Shaping a minibinder against a HEAT repeat protein

The starting design is a 64-residue minibinder that lays two helices against a HEAT repeat domain-containing protein from Anabaena variabilis.

Target sequence: GTEAAIPGLLELLKDSESNVRSSAAFALVRIGTEAAIPGLLELLKDSESNVRSSAAFALGNIGTEAAIPGLLELLKDSESNVRSSAAFALVRIGTEAAIPGLLELLKDSESNVRSSAAFALG

Starting binder: MSRLFRRLRRLADRWLELALRRFDRFVREARRRAGGGPPPSPAVQSRLIQRAFSEARREVARLA

Predicted starting complex, target first:
Amino acid sequence: GTEAAIPGLLELLKDSESNVRSSAAFALVRIGTEAAIPGLLELLKDSESNVRSSAAFALGNIGTEAAIPGLLELLKDSESNVRSSAAFALVRIGTEAAIPGLLELLKDSESNVRSSAAFALG
Amino acid sequence: MSRLFRRLRRLADRWLELALRRFDRFVREARRRAGGGPPPSPAVQSRLIQRAFSEARREVARLA
Repeated sequence: GTEAAIPGLLELLKDSESNVRSSAAFALVRIGTEAAIPGLLELLKDSESNVRSSAAFALGNIGTEAAIPGLLELLKDSESNVRSSAAFALVRIGTEAAIPGLLELLKDSESNVRSSAAFALG
Repeated sequence: MSRLFRRLRRLADRWLELALRRFDRFVREARRRAGGGPPPSPAVQSRLIQRAFSEARREVARLA
């Protein structure tokens, strides 16, 4: 079943192709295994925005507080999709530590980020 | 603030649920157009993932 696929998916998080890393991170969103946490934390610093975004989604779904420092860094990411994904992941984890970063996103240059921050803050 | 976060957590859960549903629909559509067969390539999947999360985010934002 899905447990048998986990070791292979964890190896794919380190694949040389970013689309493979992104797809592996997304597959792990569905599984929700804590075994993926170390690999997903590394992907929050990935060079490709699609990978950073997928890792944020996966860590938000797992709900691990271990992701909070990396996700807070992503609130300042150069790519708007990454900033939005980090904001929603932090809300899912449910930490008040996210509030200052979410408030800063209300001043973001991209309207989709401002809308996501306003939505997240109410 | 914790009451605010509880409400927003439910909406973020809704966002992820909708994104997963949209991705599954996009994959099924892509396979149907190809006449069935194997799942889309990693490059196609990555594009469909981004589309699914973007569309789901906009849908959830309308609920606020």

The binder's first helix runs from the target's Ile99 past Phe88, Phe57 and Phe26, with Asp13 and Asp24 forming salt bridges to target Arg92 and Arg30. The second helix returns from the target's Asn19 toward Phe119.

Nothing here is measured in a lab: the structures are computed, and each effect is a prediction. Every step alters the incumbent, the best design so far.

The first substitution is Ala12 to Met, where the first helix rests against the target's Arg92. It is expected to reduce affinity. The variant has no reliable modelled pose, but a long side chain may simply not fit where a methyl group does.

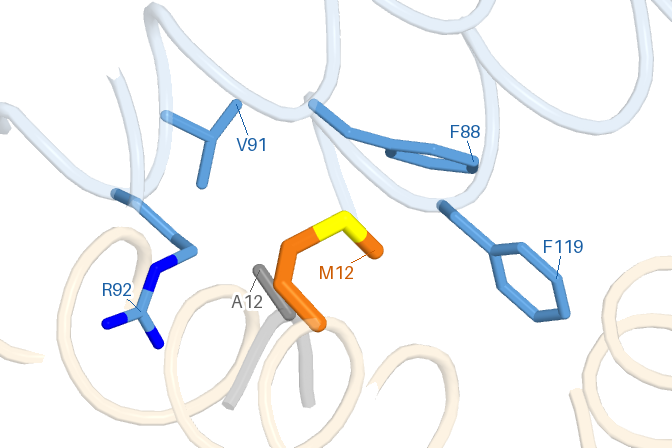
Ala12 to Met near target Phe88, Val91 and Arg92, with the old side chain gray, the new one orange and target residues blue. Here and below, any dashes link polar atoms that lie close in one sampled model; the text counts only contacts that most of the models share.

On the second helix, Ile49, which lies against target Phe26, goes to Leu. Predicted affinity falls, and the binder's placement becomes uncertain. The two residues are equally large and greasy, so the position of the branch may matter.

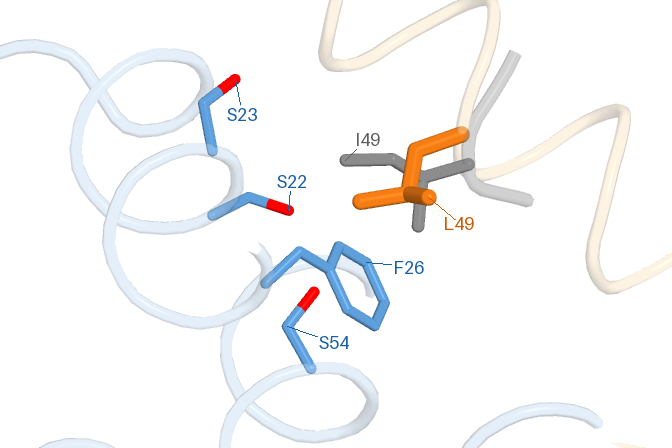
Ile49 to Leu, with target Ser23 and Phe26.

Next, Phe5 to Leu is paired with Ala12 to His. The phenylalanine covers target Glu96 and Ile99, and the alanine meets Arg92. Together they are expected to reduce affinity. No dependable pose emerges and either could be responsible, though crowding at position 12 would agree with the methionine result.

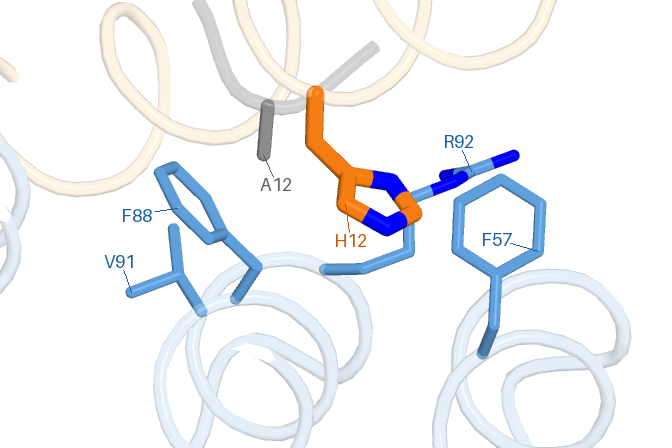
Ala12 to His, with target Phe88, Val91 and Arg92.

Leu4 to Phe and Phe5 to Tyr alter neighbors that touch the target's Leu121 and its Glu96 and Ile99, respectively. Expected affinity is about unchanged, so the incumbent stays. Phe4 adds target Ala120, while Tyr5 keeps Ile99 but leaves Glu96. This end of the helix seems to accept either set of large side chains.

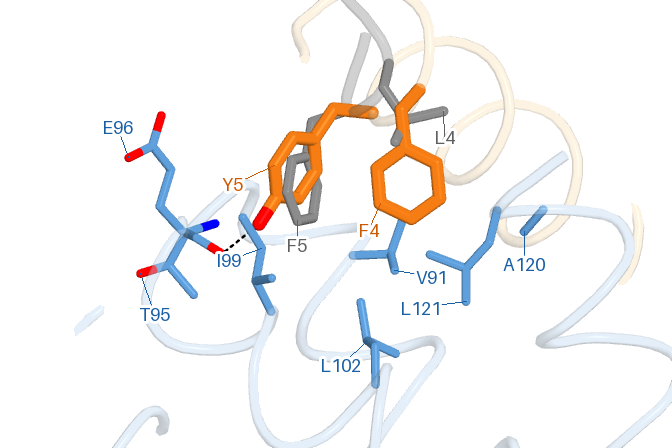
Leu4 to Phe and Phe5 to Tyr, with target Glu96, Ile99, Ala120 and Leu121.

The following step combines Leu16 to Lys with Gln45 to Ser. Leu16 sits against target Phe57, Asn61 and Arg92, while Gln45 only grazes Ser23. The pair is expected to enhance affinity and becomes the incumbent. Lys16 stays on Phe57 and hydrogen bonds to Asn61, which may outweigh its like charge beside Arg92. Ser45 remains peripheral, but the credit cannot be assigned to either alone.

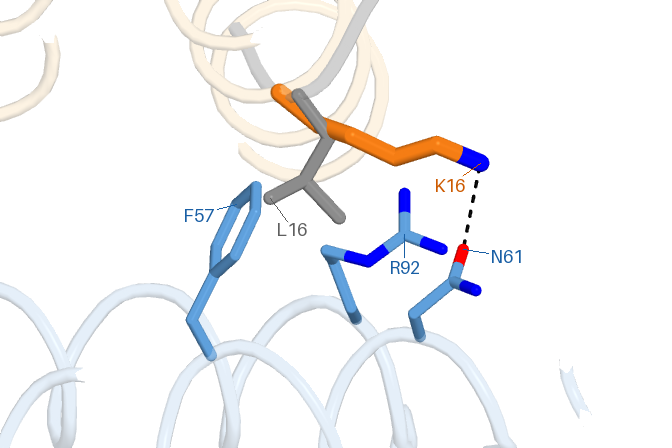
Leu16 to Lys, with target Phe57, Asn61 and Arg92.

Arg22 to Phe changes a first-helix residue with no lasting hold on the target. This is expected to enhance affinity, and it is carried forward. Phe22 makes no consistent contact either, so the interface does not explain the gain. An effect on the binder's own fold is one possibility.

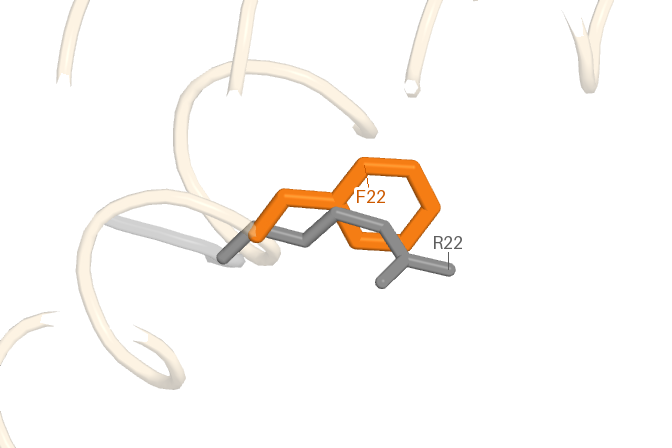
Arg22 to Phe, with no target residue close enough to draw.

Binder Leu20, resting on target Phe26 and Arg30, then goes to Asp. A large reduction in affinity is expected, and the complex has no trustworthy pose. Although Arg30 offers an opposite charge, a short carboxylate is probably a poor replacement for leucine against an aromatic ring.

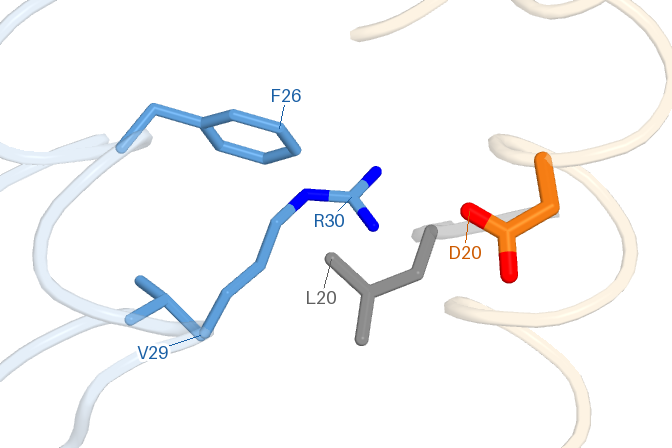
Leu20 to Asp, laid onto the earlier design's pose, with target Phe26, Val29 and Arg30.

Leu11 to Arg replaces a side chain nestled among target Phe88, Ser116 and Phe119. Predicted affinity drops sharply. The binder's position is unresolved, but burying a charge between two phenylalanines would plausibly be costly.

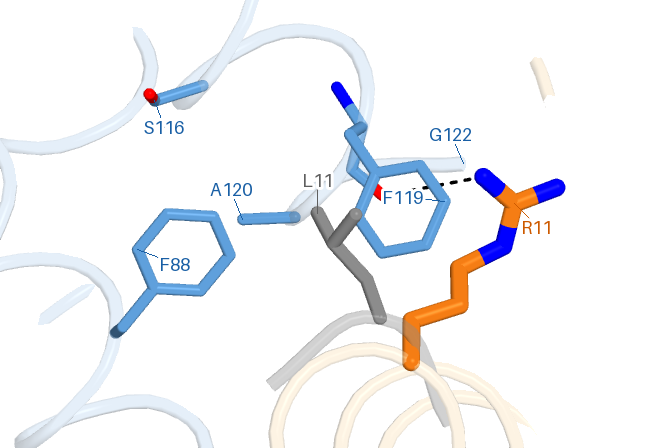
Leu11 to Arg, with target Phe88, Ser116 and Phe119.

Leu8 to Gln comes with Ala43 to Leu. Leu8 contacts target Val91, Leu102 and Ala120, and Ala43, on the second helix, just brushes Asn19. The combination is expected to reduce affinity greatly. Gln8 leaves Val91 and Leu102, touching Ala120 and Gly122, while Leu43 presses on Asn19. A polar group in a greasy patch and added bulk at position 43 are both possible causes.

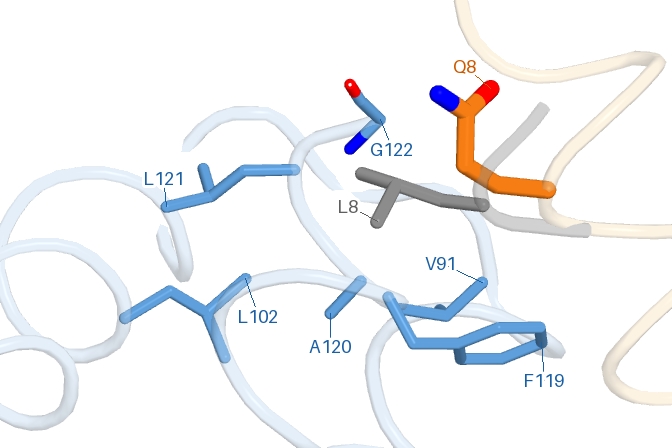
Leu8 to Gln, with target Val91, Leu102, Ala120 and Gly122.

The next pair is Lys16 to Gln and Arg57 to Tyr. Lys16 has its contacts with target Phe57 and Asn61, and binder Arg57 hydrogen bonds to Asn81 and Ser84 while leaning on Phe88. Predicted affinity holds about level, and neither is kept. Gln16 hydrogen bonds to target Asn61 and Arg92, whereas Tyr57 gives up the arginine's bonds and lies on Phe88 and Asn112. A gain and a loss may cancel.

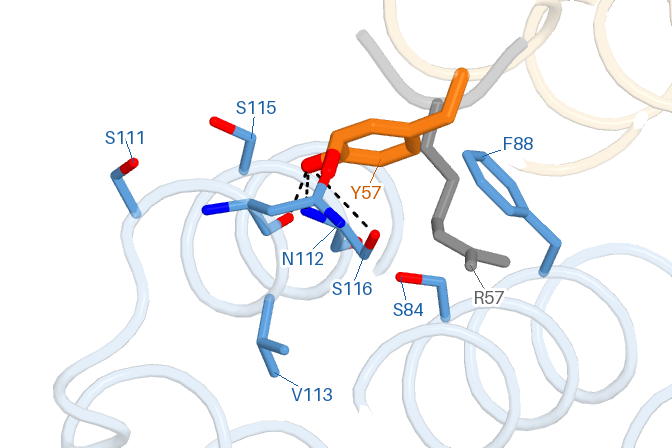
Arg57 to Tyr, with target Ser84, Phe88 and Asn112.

Asp24 to Asn and Arg57 to Phe follow. The aspartate pairs with target Arg30, and the arginine bonds to Asn81 and Ser84. Affinity is expected to be much reduced. Asn24 has no persistent contact, and the binder's new ring touches target Ser84, Phe88 and Leu106 without hydrogen bonding. Since tyrosine at position 57 was tolerated in another pairing, the lost salt bridge is a reasonable suspect, though unproven.

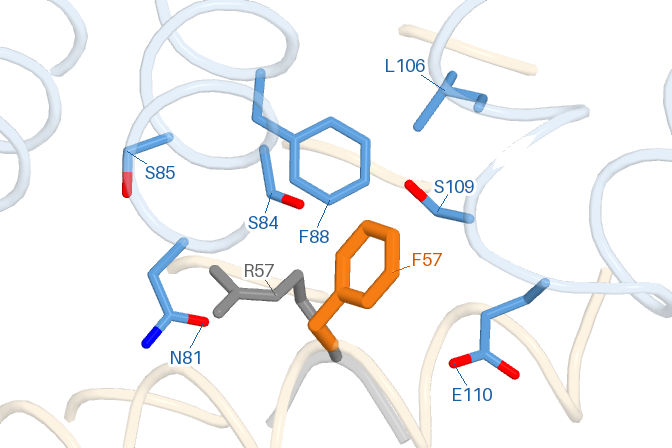
Arg57 to Phe, with target Asn81, Ser84, Phe88 and Leu106.

Ala43 to Met changes only the residue that skims the target's Asn19. This is expected to reduce affinity steeply. Met43 settles against Asn19, and at the far end binder Met1 loses target Ile99. Both larger residues tried here accompany a heavy loss, suggesting that bulk disturbs how the binder sits.

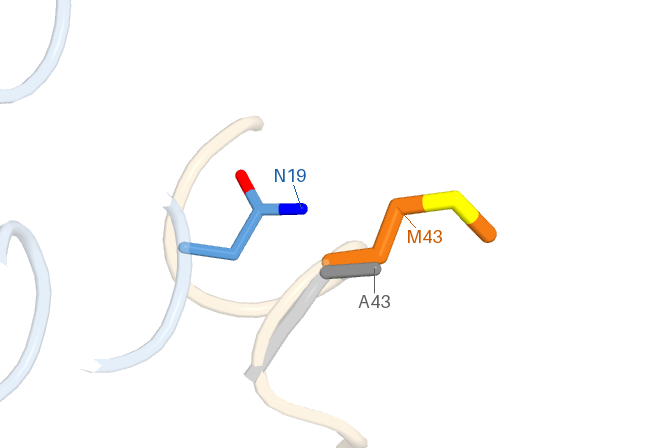
Ala43 to Met, with target Asn19.

Leu8 to Met and Leu20 to Ile change the residues on the target's Val91, Leu102 and Ala120 patch and on its Phe26 and Arg30. The result is a large fall in expected affinity, with no convincing pose. Both replacements are hydrophobic, so shape may be at fault, but the two effects cannot be separated.

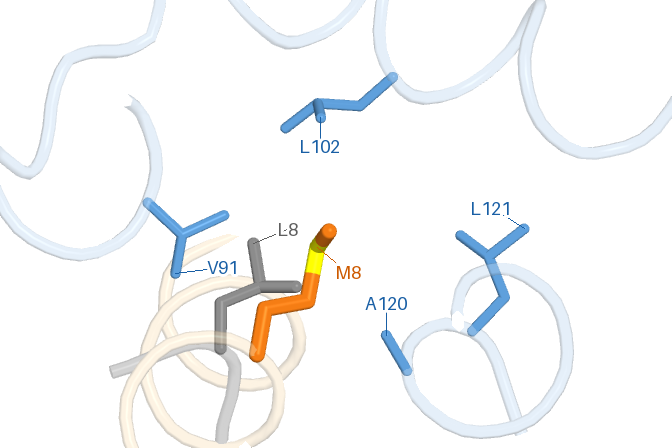
Leu8 to Met, with target Val91, Leu102 and Ala120.

Leu8 to Gly removes the side chain from that Val91, Leu102 and Ala120 patch altogether. Little change in affinity is expected, and the incumbent remains. Gly8 hardly reaches the target, while binder Ile49 gains target Ser23 and Ala61 gains Phe119. Leucine is apparently dispensable here, perhaps because a small shift compensates.

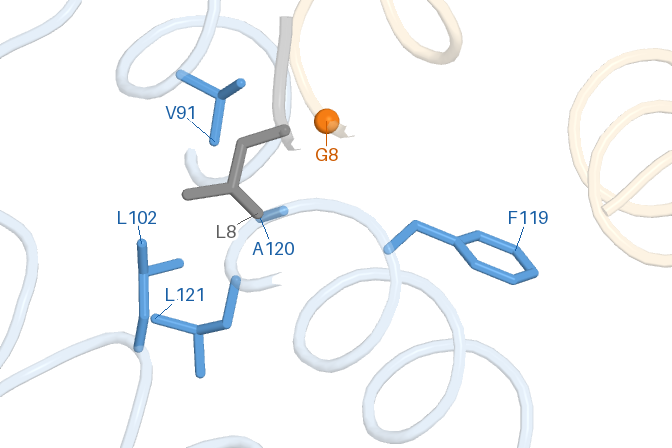
Leu8 to Gly, with target Val91, Leu102, Phe119 and Ala120.

Trp15 to Gln is tried with Ser46 to His. The tryptophan lies on target Phe57, Ser85 and Phe88, and the serine hydrogen bonds to Asn19 and Asn50. These substitutions are expected to reduce affinity severely, and no pose can be trusted. Losing the aromatic ring or crowding the serine's polar site could each account for it.

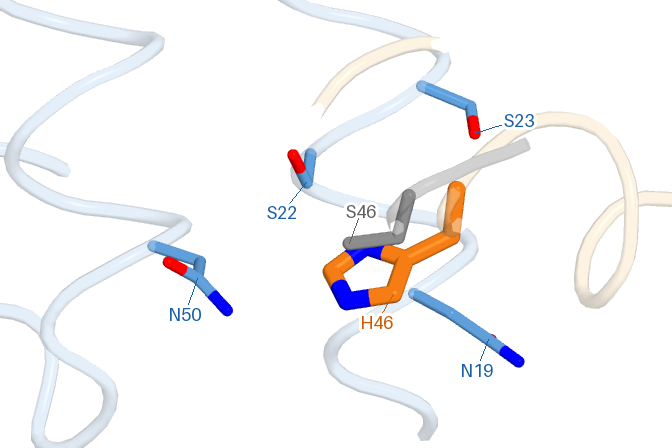
Ser46 to His, with target Asn19, Ser23 and Asn50.

Leu8 to Asp again concerns the contact with target Val91, Leu102 and Ala120. Predicted affinity is far lower, and the binder finds no clear placement. Given that glycine is tolerated, the likely problem is a charge on a nonpolar patch, more than the missing leucine.

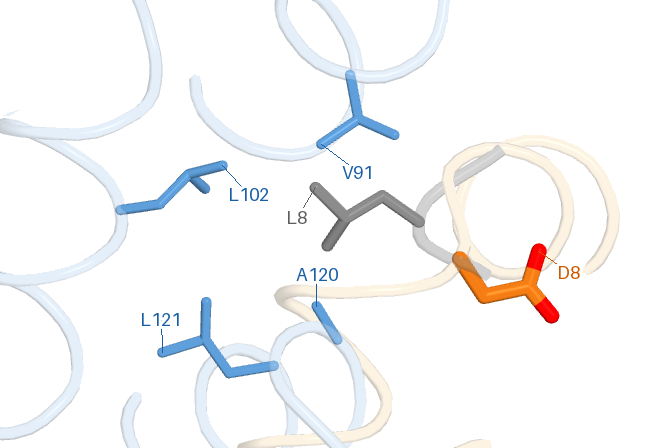
Leu8 to Asp, laid onto the earlier design's pose, with target Val91, Leu102 and Ala120.

Trp15 to Phe changes the ring that meets target Phe57, Ser85 and Phe88. It is expected to enhance affinity, giving a new incumbent. Phe15 keeps both aromatic partners and leaves Ser85. Meanwhile binder Ser54 gains a hydrogen bond to target Asn81, and Val60 reaches Phe88. The smaller ring may let the second helix sit closer.

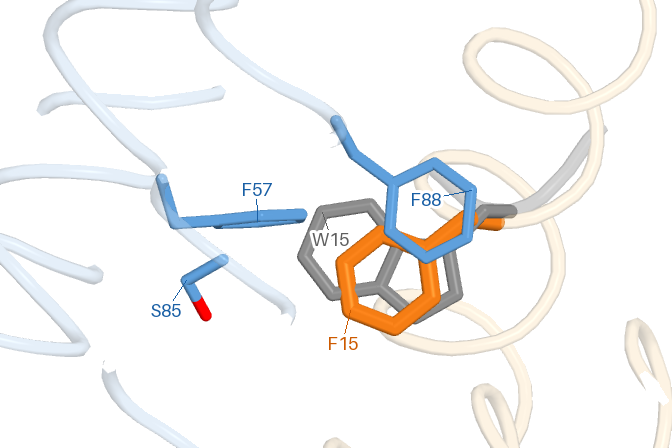
Trp15 to Phe, with target Phe57, Ser85 and Phe88.

Arg9 to Ser is combined with Lys16 to Phe. Both old residues hold a positive charge near target Arg92, and Lys16 also contacts Phe57 and Asn61. Together they are expected to enhance affinity, and both are kept. Ser9 only brushes target Val91, while Phe16 spreads across Phe57, Gly60, Asn61, Phe88, Ala89 and Arg92. Reduced repulsion and broader packing probably contribute, in unknown shares.

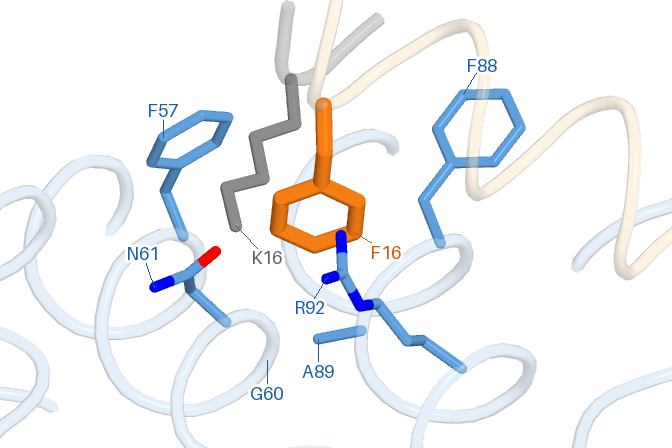
Lys16 to Phe, with target Phe57, Gly60, Asn61, Phe88, Ala89 and Arg92.

Leu20, now lying on target Phe26 and Phe57, goes to Glu. The substitution is expected to reduce affinity. Glu20 forms a salt bridge with target Arg30 and still touches Phe57, but it loses Phe26. As the aspartate result also suggests, a charge seems not to repay the lost hydrophobic cover.

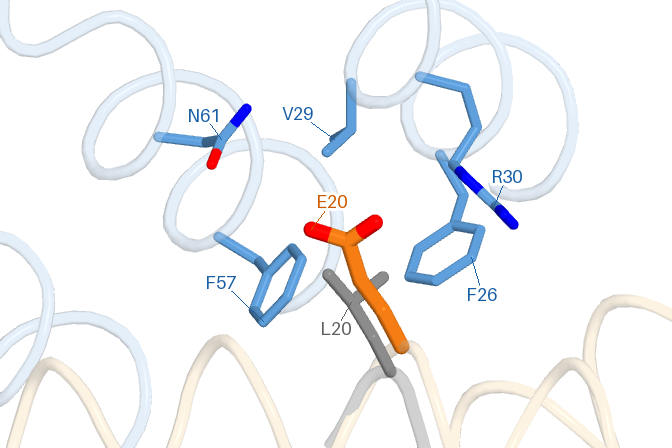
Leu20 to Glu, with target Phe26, Arg30 and Phe57.

The best design overall is therefore the incumbent carrying Arg9 to Ser, Trp15 to Phe, Leu16 to Phe, Arg22 to Phe and Gln45 to Ser. Its modelled interface is confident, and its expected affinity is far above the starting design's.

Final binder: MSRLFRRLSRLADRFFELALRFFDRFVREARRRAGGGPPPSPAVSSRLIQRAFSEARREVARLA

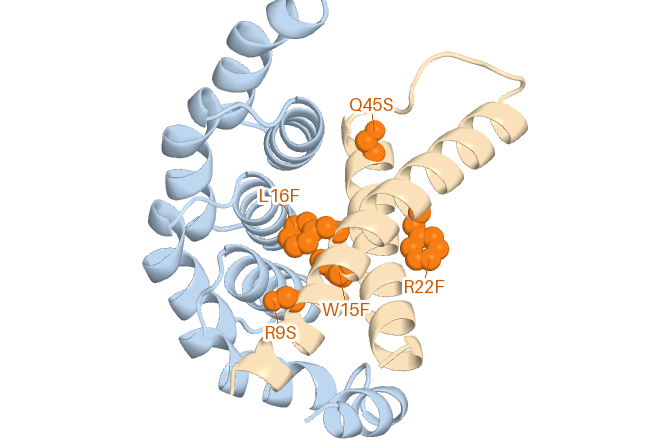
The whole final complex, with the target pale blue, the binder pale orange and side chains that differ from the start as orange spheres.

For this target, the predictions favor hydrophobic cover over its Phe26, Phe57 and Phe88. The binder supplies this with phenylalanines at 15, 16, 23 and 53, leucine at 20 and isoleucine at 49, while Phe5 covers the target's Val91 and Ile99. Shape appears to count, since Phe is preferred to Trp at 15 and Ile to Leu at 49. Around this core, the favored design keeps Asp24 paired with target Arg30, and Ser46, Gln50 and Arg57 hydrogen bonding along the target's Asn19, Asn50 and Asn81.

The predictions also favor small residues at binder positions 12 and 43, and uncharged ones at 9 and 16 beside target Arg92. The things to avoid are arginine at 11, acids at 8 or 20, and giving up aromatic packing for a salt bridge.